A phenylalanine in a loop of acetate–CoA ligase, a chordate enzyme, lay among the hydrophobic side chains of the site studied here. The starting design against it was a 63-residue minibinder, two helices joined by an acidic loop. Every structure and outcome below reflects a computational prediction of the interface, and none was measured at the bench.

Target sequence: MPILNHLVLFSVPQCVLRHHAVADCAVVGQEDALKGHVPFALCVLRDDVKKEEEKILEDIVEQVRNNIGPVAAFQKGVFVKQLPKTRSGKIPRSALSALVSGKPYKITPTIEDASVFKHIEEVLKKN

Starting binder: SPSRRKILILKEAVERLSAKWEEIQRRRAAGGDDDDDDDEEDEAERRFRIAFRDILSFLLSLA

Backbone model:
């Protein structure tokens, strides 16, 4: 099995075989006055996930805090309908980082659908 | 119990993920430049994203 040891430990991904609630995700740095850049997750749920997004987020945060402890990687995020991608499929991490940090961001001409950024802004306002 | 052992293994995995995040961000800050090449995901960043997605999906399946 060509699995790296730390990837095998991360590869609790036996759940990946049966329980893919998250269809896609991006993790970018959000500016934080105390810690510099903290990870901020933007996640797309599969269409067949029936739990409400707010309750899902609350359950995840509570599970992490109660069972694993405070870990920066799992403290901040939102669920979105889709992620912005370039035509080559790359995630514009610099633009997303600025967006989640509340800073001006640039949408490069290579972005397939720029309206996705406005949708994410709307999600962030509700949260 | 077996459940507690699995939680401990997951905790260690999540802690390593957090440490790897900090190293990736330090490397980006030290490399310094904020040009278009910053949009390209390298292999370490890709492995981090996939691991994060898999852990998050697992946690969601428990909720």
């Amino acid at each position: 099995m060509p699995i790296l040891n730390h990837l095998v430990l991360f590869s609790v991904p036996q759940c990946v075989l049966r329980h893919h609630a998250v269809a896609d995700c991006a993790v970018v740095g959000q500016e934080d006055a105390l810690k510099g850049h903290v990870p901020f997750a933007l996640c797309v749920l599969r269409d067949d996930v029936k739990k409400e997004e707010e309750k899902i987020l609350e359950d995840i945060v509570e599970q992490v805090r109660n069972n694993i402890g405070p870990v920066a990687a799992f403290q901040k995020g939102v669920f979105v309908k889709q992620l912005p991608k370039t035509r080559s499929g790359k995630i514009p991490r610099s633009a997303l980082s600025a967006l989640v940090s509340g800073k001006p961001y640039k949408i490069t001409p290579t972005i397939e659908d720029a309206s996705v950024f406005k949708h994410i802004e709307e999600v962030l306002k509700k949260n | 119990s077996p459940s507690r052992r699995k939680i401990l293994i997951l905790k260690e995995a999540v802690e390593r993920l957090s440490a790897k995040w900090e190293e990736i961000q330090r490397r980006r800050a030290a490399g310094g430049d904020d040009d278009d090449d910053d949009d390209e995901e390298d292999e370490a960043e890709r492995r981090f994203r996939i691991a994060f997605r898999d852990i998050l999906s697992f946690l969601l399946s428990l909720a």

The first design changed the binder's L to E at position 17, E to R at 45 and F to H at 58. L17 had rested on target F74, E45 had formed a salt bridge with target R93, and F58 had no consistent partner. The calculation disfavored the design and could not place it reliably. A charge beside the aromatic ring, or an arginine facing another arginine, may have been responsible.

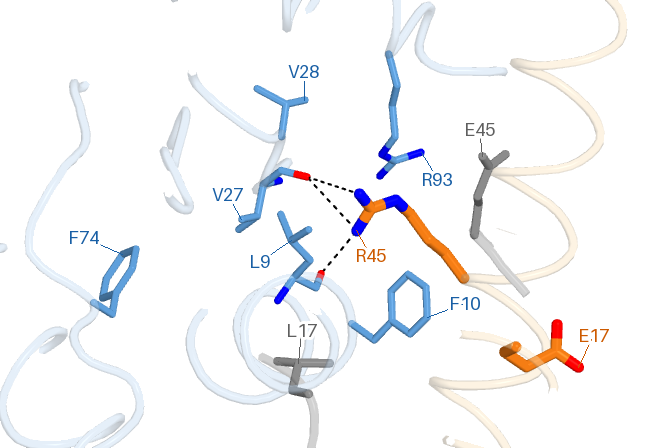
E to R at 45 and L to E at 17 near target R93 and F74, with old side chains gray, new ones orange and target residues blue. Dashes in these pictures mark polar contacts in a single prediction; a bond that most other predictions lack is treated as absent in the text.

Again from the start, the next design took L to F at position 60 and L to P at 62. Binder L60 had lain against target I56 and I60, while L62 grazed target Q63. The pair was disfavored. No dependable binding mode emerged, perhaps because the ring crowded its neighbors or proline frayed the helix end.

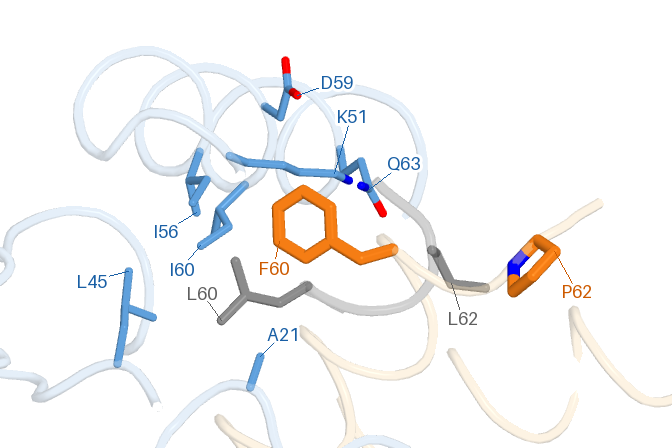
L to F at 60 and L to P at 62, with target I56, I60 and Q63.

L to V at position 10 came with L to Q at 17, replacing leucines that had brushed target I68 and leaned on target F74, respectively. This design was disfavored, and its placement was uncertain. Both polar replacements at 17 suggested a need for a nonpolar side chain, though neither was tested alone.

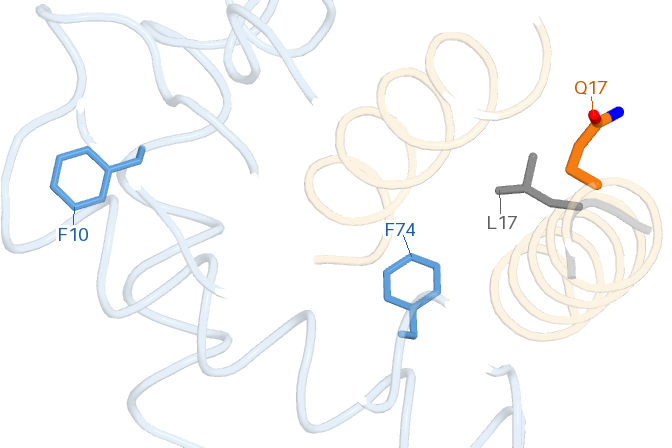
L to Q at 17, with target F10 and F74.

Another design combined E to L at position 45, F to Y at 48 and L to Q at 59. E45 had paired with target R93, F48 had covered target V27, and L59 had just reached target Q63 and V64. The calculation disfavored it. The new contacts could not be trusted, but losing a charge pair while adding polarity to a hydrophobic face was a plausible cost.

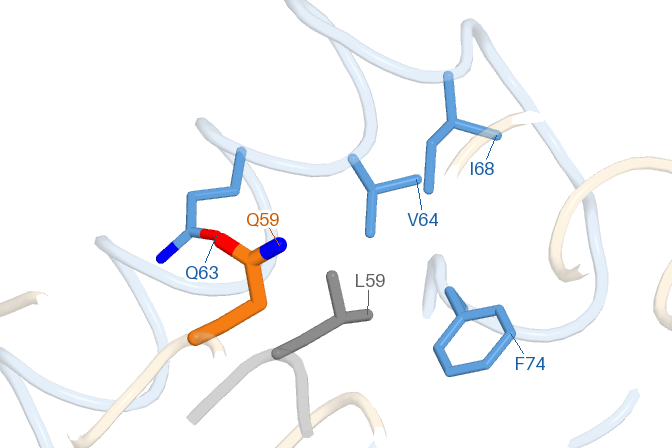
L to Q at 59, with target Q63, V64, I68 and F74.

Next came W to Y at position 21, D to E at 38 and E to D at 45. W21 had spread across target V28, G29, V38 and P39, D38 had skimmed target R93 and S94, and E45 had bridged to that same arginine. The design was disfavored and had no well-defined position. Each substitution kept its chemical class, so size and reach probably mattered.

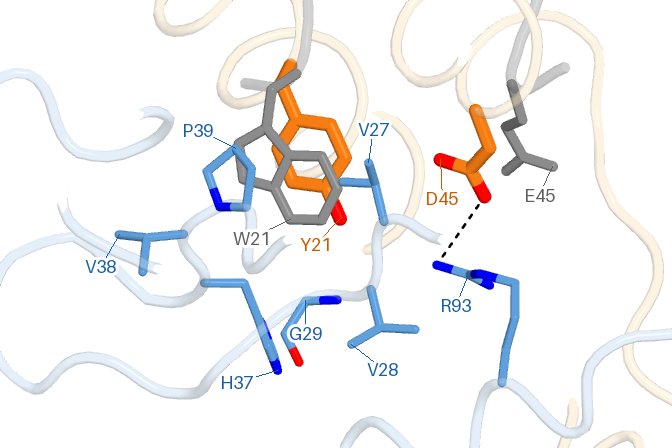
W to Y at 21 and E to D at 45, with target V28, G29, V38, P39 and R93.

F to M at position 52 was joined by F to V at 58 and L to M at 60. F52 had sat among target V27, A41, C43 and F74, F58 had lacked a lasting contact, and L60 had met target I56 and I60. The calculation disfavored the combination, leaving the complex unresolved. Flexible methionines may have filled these hollows less well.

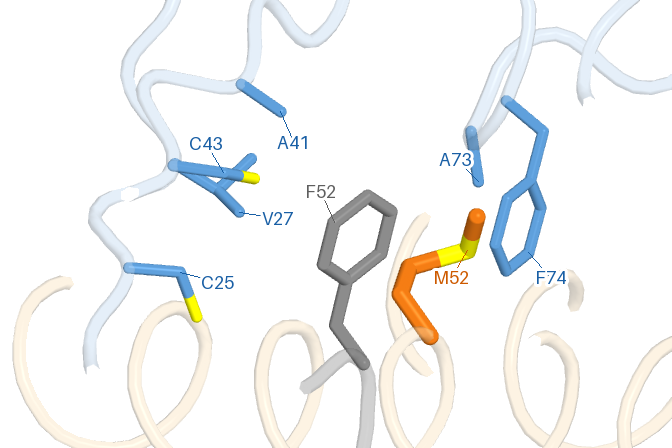
F to M at 52, with target V27, A41, C43 and F74.

The following design made I to R at position 7, I to L at 55 and S to N at 57. I7 had touched target N67, I55 had lain on target F74, and S57 had grazed target H19. It was favored and became the running best. R7 held no regular contact, L55 stayed on target F74, and N57 settled against target H20 and V22, hydrogen bonding to the backbone of target A21 and V22. The binder shifted, so that its D39 gained backbone hydrogen bonds with target R93 and S94, while W21 lost target V38 and E41 lost target R93. The longer reach of the amide at 57 was a likely contributor, although it was not isolated.

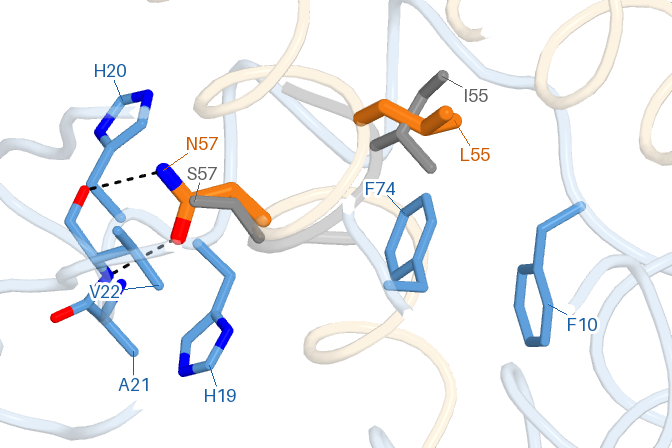
S to N at 57 and I to L at 55, with target H20, A21, V22 and F74.

On that background came E to K at position 41, E to L at 45 and L to K at 62. E41 had lain along target K90 and I91, sharing a backbone hydrogen bond with the latter; E45 had paired with target R93, and L62 had no regular partner. The calculation strongly disfavored this design and found no convincing arrangement. Removing acids and adding lysine beside a basic patch probably weakened the predicted attraction.

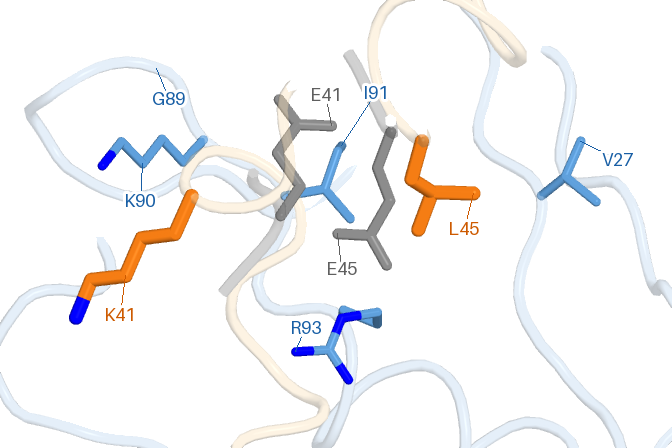
E to K at 41 and E to L at 45, with target K90, I91 and R93.

E to D at position 40 was paired with L to W at 62. E40 had contacted target T86 and K90 and made a backbone hydrogen bond to target R93, whereas L62 was largely free of the target. The design was heavily disfavored, with no reliable placement. The shorter acid may have fitted poorly, or the large indole may have disturbed the helix end.

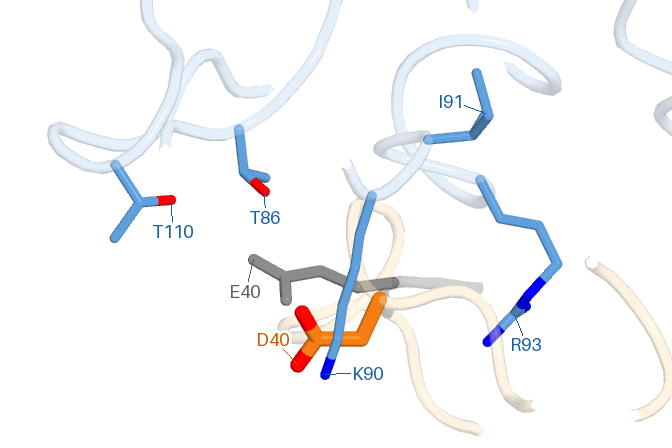
E to D at 40, with target T86, K90 and R93.

R to K at position 7, D to N at 54 and L to P at 56 followed. Of the old residues, only L56 had a persistent partner, target V22. The calculation disfavored the set. The binder adopted a different pose, in which none of the new residues steadily engaged the target. Proline, which lacks a backbone amide hydrogen, likely distorted the second helix.

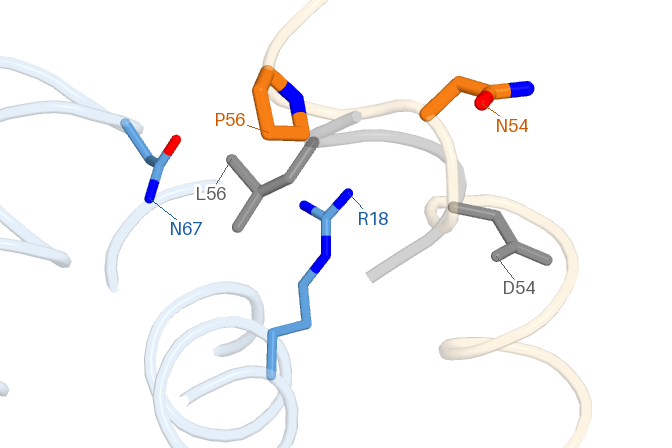
L to P at 56 and D to N at 54, with target R18 and N67.

The next design carried K to L at position 11, D to Y at 39 and S to W at 61. K11 and S61 had only brushed target I68 and H19, respectively. D39 had bonded backbone to backbone with target R93 and S94, and also lay against and hydrogen bonded to that serine. This was strongly disfavored. Its geometry was uncertain, but bulky rings may have been hard to accommodate where small polar residues had been.

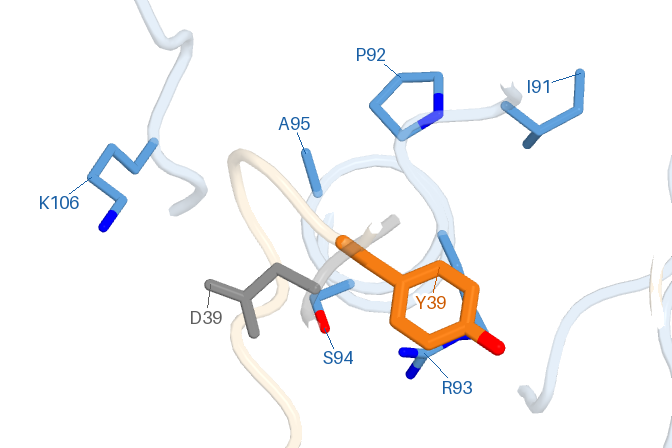
D to Y at 39, with target P92, R93 and S94.

R to E at position 7, N to D at 57 and L to A at 62 were tried together. Only N57 had been consistently engaged, along target H20 to V22. The calculation disfavored the design by a wide margin and left its position unsettled. Aspartate keeps asparagine's shape but cannot donate a side-chain hydrogen bond, and either that or its charge may have mattered.

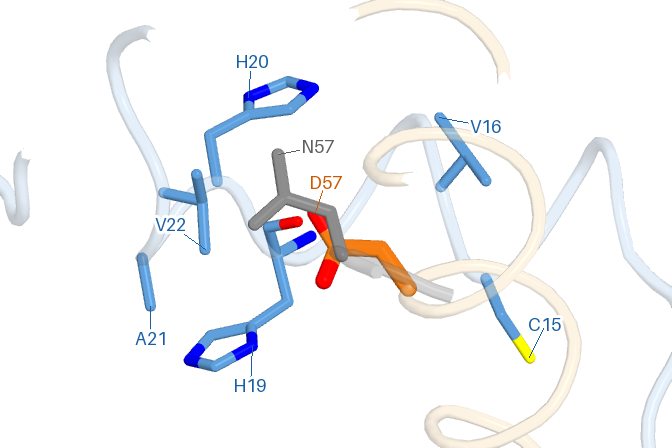
N to D at 57, with target H20, A21 and V22.

Then came K to R at position 11, V to A at 14 and L to I at 60. K11 had grazed target I68, V14 had rested on target I68 and F74, and L60 had met target L57 and I60. The calculation favored this design, and all its substitutions passed into the running best. R11 had no stable partner, A14 lightly touched target I68 and V71, and binder I60 sat against target I60 and V61. Binder E15 also gained contact with target V71. A smaller residue at 14 may have let the helix settle, but the contacts did not clearly explain the gain.

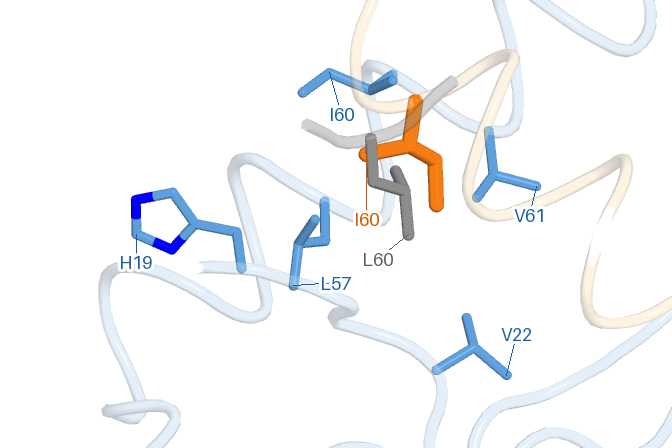
L to I at binder position 60, with target L57, I60 and V61.

R to M at position 28 accompanied E to V at 45 and N to E at 57. R28 had pressed against the like-charged target R93, E45 had formed a salt bridge to it, and N57 had bonded to the backbone of target A21 and V22. The design was strongly disfavored. In a shifted pose, M28 met target H37, V45 scarcely reached target V27 and R93, and E57 hydrogen bonded to the backbone of target H20, A21 and V22. Binder W21 traded target V27 for H37 and V38, and binder D38 lost its hydrogen bond to target R93. Losses around that arginine plausibly outweighed the new contacts.

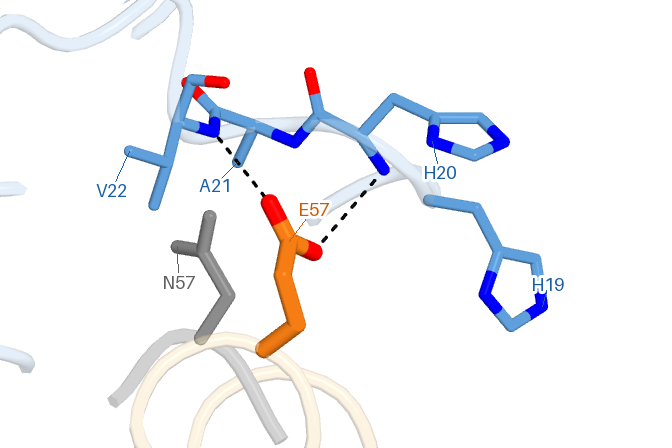
N to E at 57, with target H19, H20, A21 and V22.

Another design introduced W to I at position 21, R to P at 49 and L to E at 59. W21 had covered target V27, G29 and P39, and L59 target V64 and F74. R49 had formed a salt bridge with target D24 and lain on target C25 and I91, near the like charge of target K85. The calculation heavily disfavored it and gave no trustworthy complex. A lost indole, a mid-helix proline or an acid on a hydrophobic surface could each have contributed.

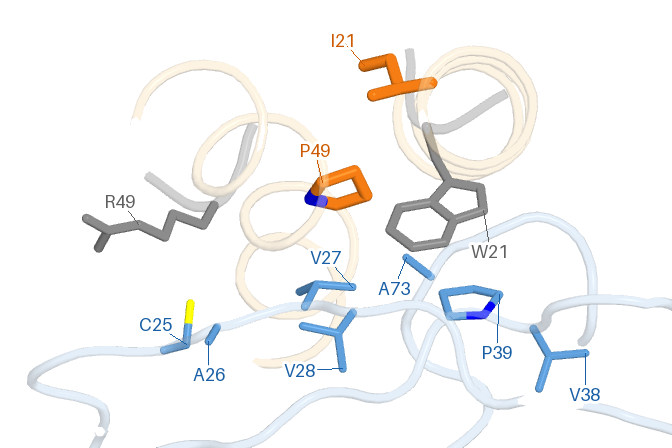
R to P at 49 and W to I at 21, with target C25, V27 and P39.

L to A at position 17, R to I at 49 and L to A at 55 came next. Both leucines had touched target F74, and R49 had paired with target D24. This design was strongly disfavored and could not be positioned with confidence. The short alanines probably left the phenylalanine poorly covered, and the loss of the salt bridge may have added to the cost.

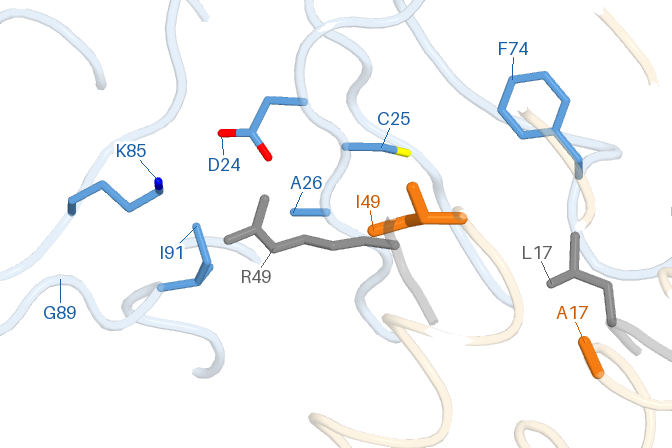
R to I at 49 and L to A at 17, with target D24, C25 and F74.

R to Q at position 49 was combined with I to R at 60. R49 had contacted target D24, C25 and I91, and binder I60 had nestled against target I60 and V61. The calculation disfavored the pair by a large margin, with no clear binding mode. Glutamine could not keep the charge pair, and arginine likely suited the nonpolar patch poorly.

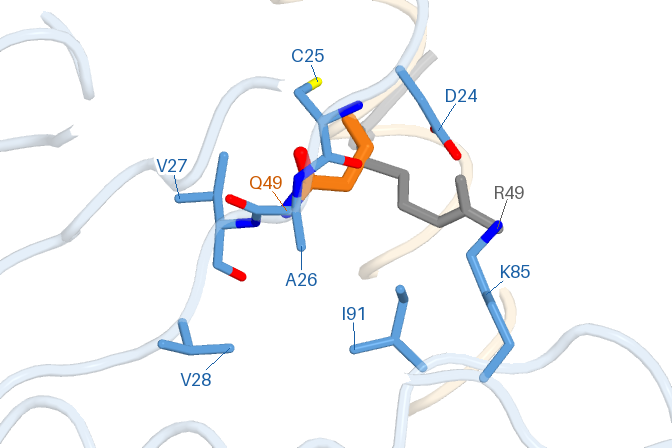
R to Q at 49, with target D24, C25, K85 and I91.

S to D at position 18 was tried with L to A at 59. S18 had skimmed target V71 and A72, and L59 had leaned on target V64 and F74. The design was favored and became the running best. D18 fitted against target V71 and A72 and hydrogen bonded to the backbone of target A72 and A73, while A59 kept only target V64. Binder L10 gained target I68, and W21 gained target V38 and a hydrogen bond to the backbone of target H37. Binder E15, R28 and E41 lost their packing against target V71, R93 and K90, respectively. A carboxylate accepting hydrogen bonds from the loop's backbone amides was a likely reason, though the substitutions were not separated.

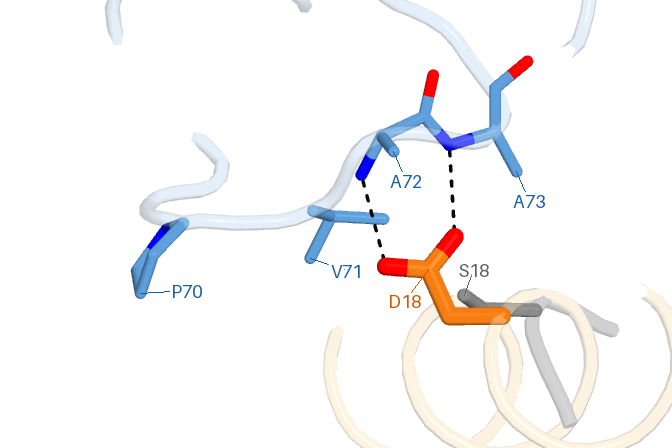
S to D at 18, with target P70, V71, A72 and A73.

That design was the best overall, strongly favored over the start and with a confidently predicted interface. It carried the new binder residues R7, R11, A14, D18, L55, N57, A59 and I60.

Final binder: SPSRRKRLILREAAERLDAKWEEIQRRRAAGGDDDDDDDEEDEAERRFRIAFRDLLNFAISLA

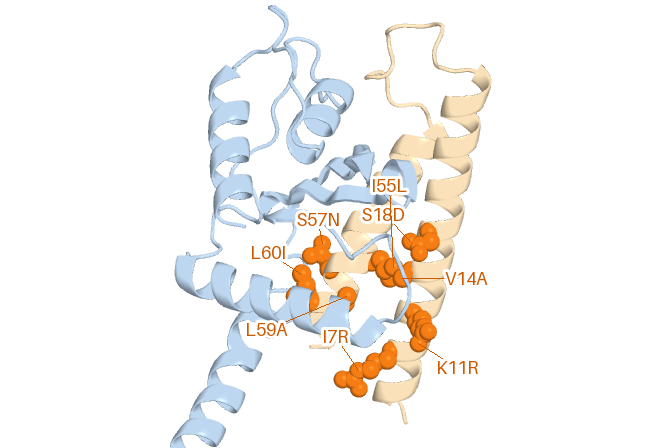
The whole final complex, with the target pale blue, the binder pale orange and side chains that differ from the start as orange spheres.

Because substitutions always came in groups, preferences at single positions remained inferences. The predictions favored a hydrophobic center, with binder F52, L55 and L56 around target F74, L17 on target A73, and F48 on target V27. Flanking it were a broad aromatic at binder position 21 and a branched aliphatic at 60, while alanine sufficed at 14 and 59. At the edges, they favored short polar side chains bonded to the backbone of target loops, aspartate at 18 and asparagine at 57. They also favored an acidic binder loop at 38 to 41 along target K90 to S94, with glutamate at 45 reaching target R93. Arginine at 49 stayed in every favored design, although it finally rested on target C25 without its salt bridge. The changes to avoid, by these predictions, were polar or charged residues on the hydrophobic face, smaller replacements for W21 or F52, proline in the second helix, and removing or shortening the acids facing the target's basic patch.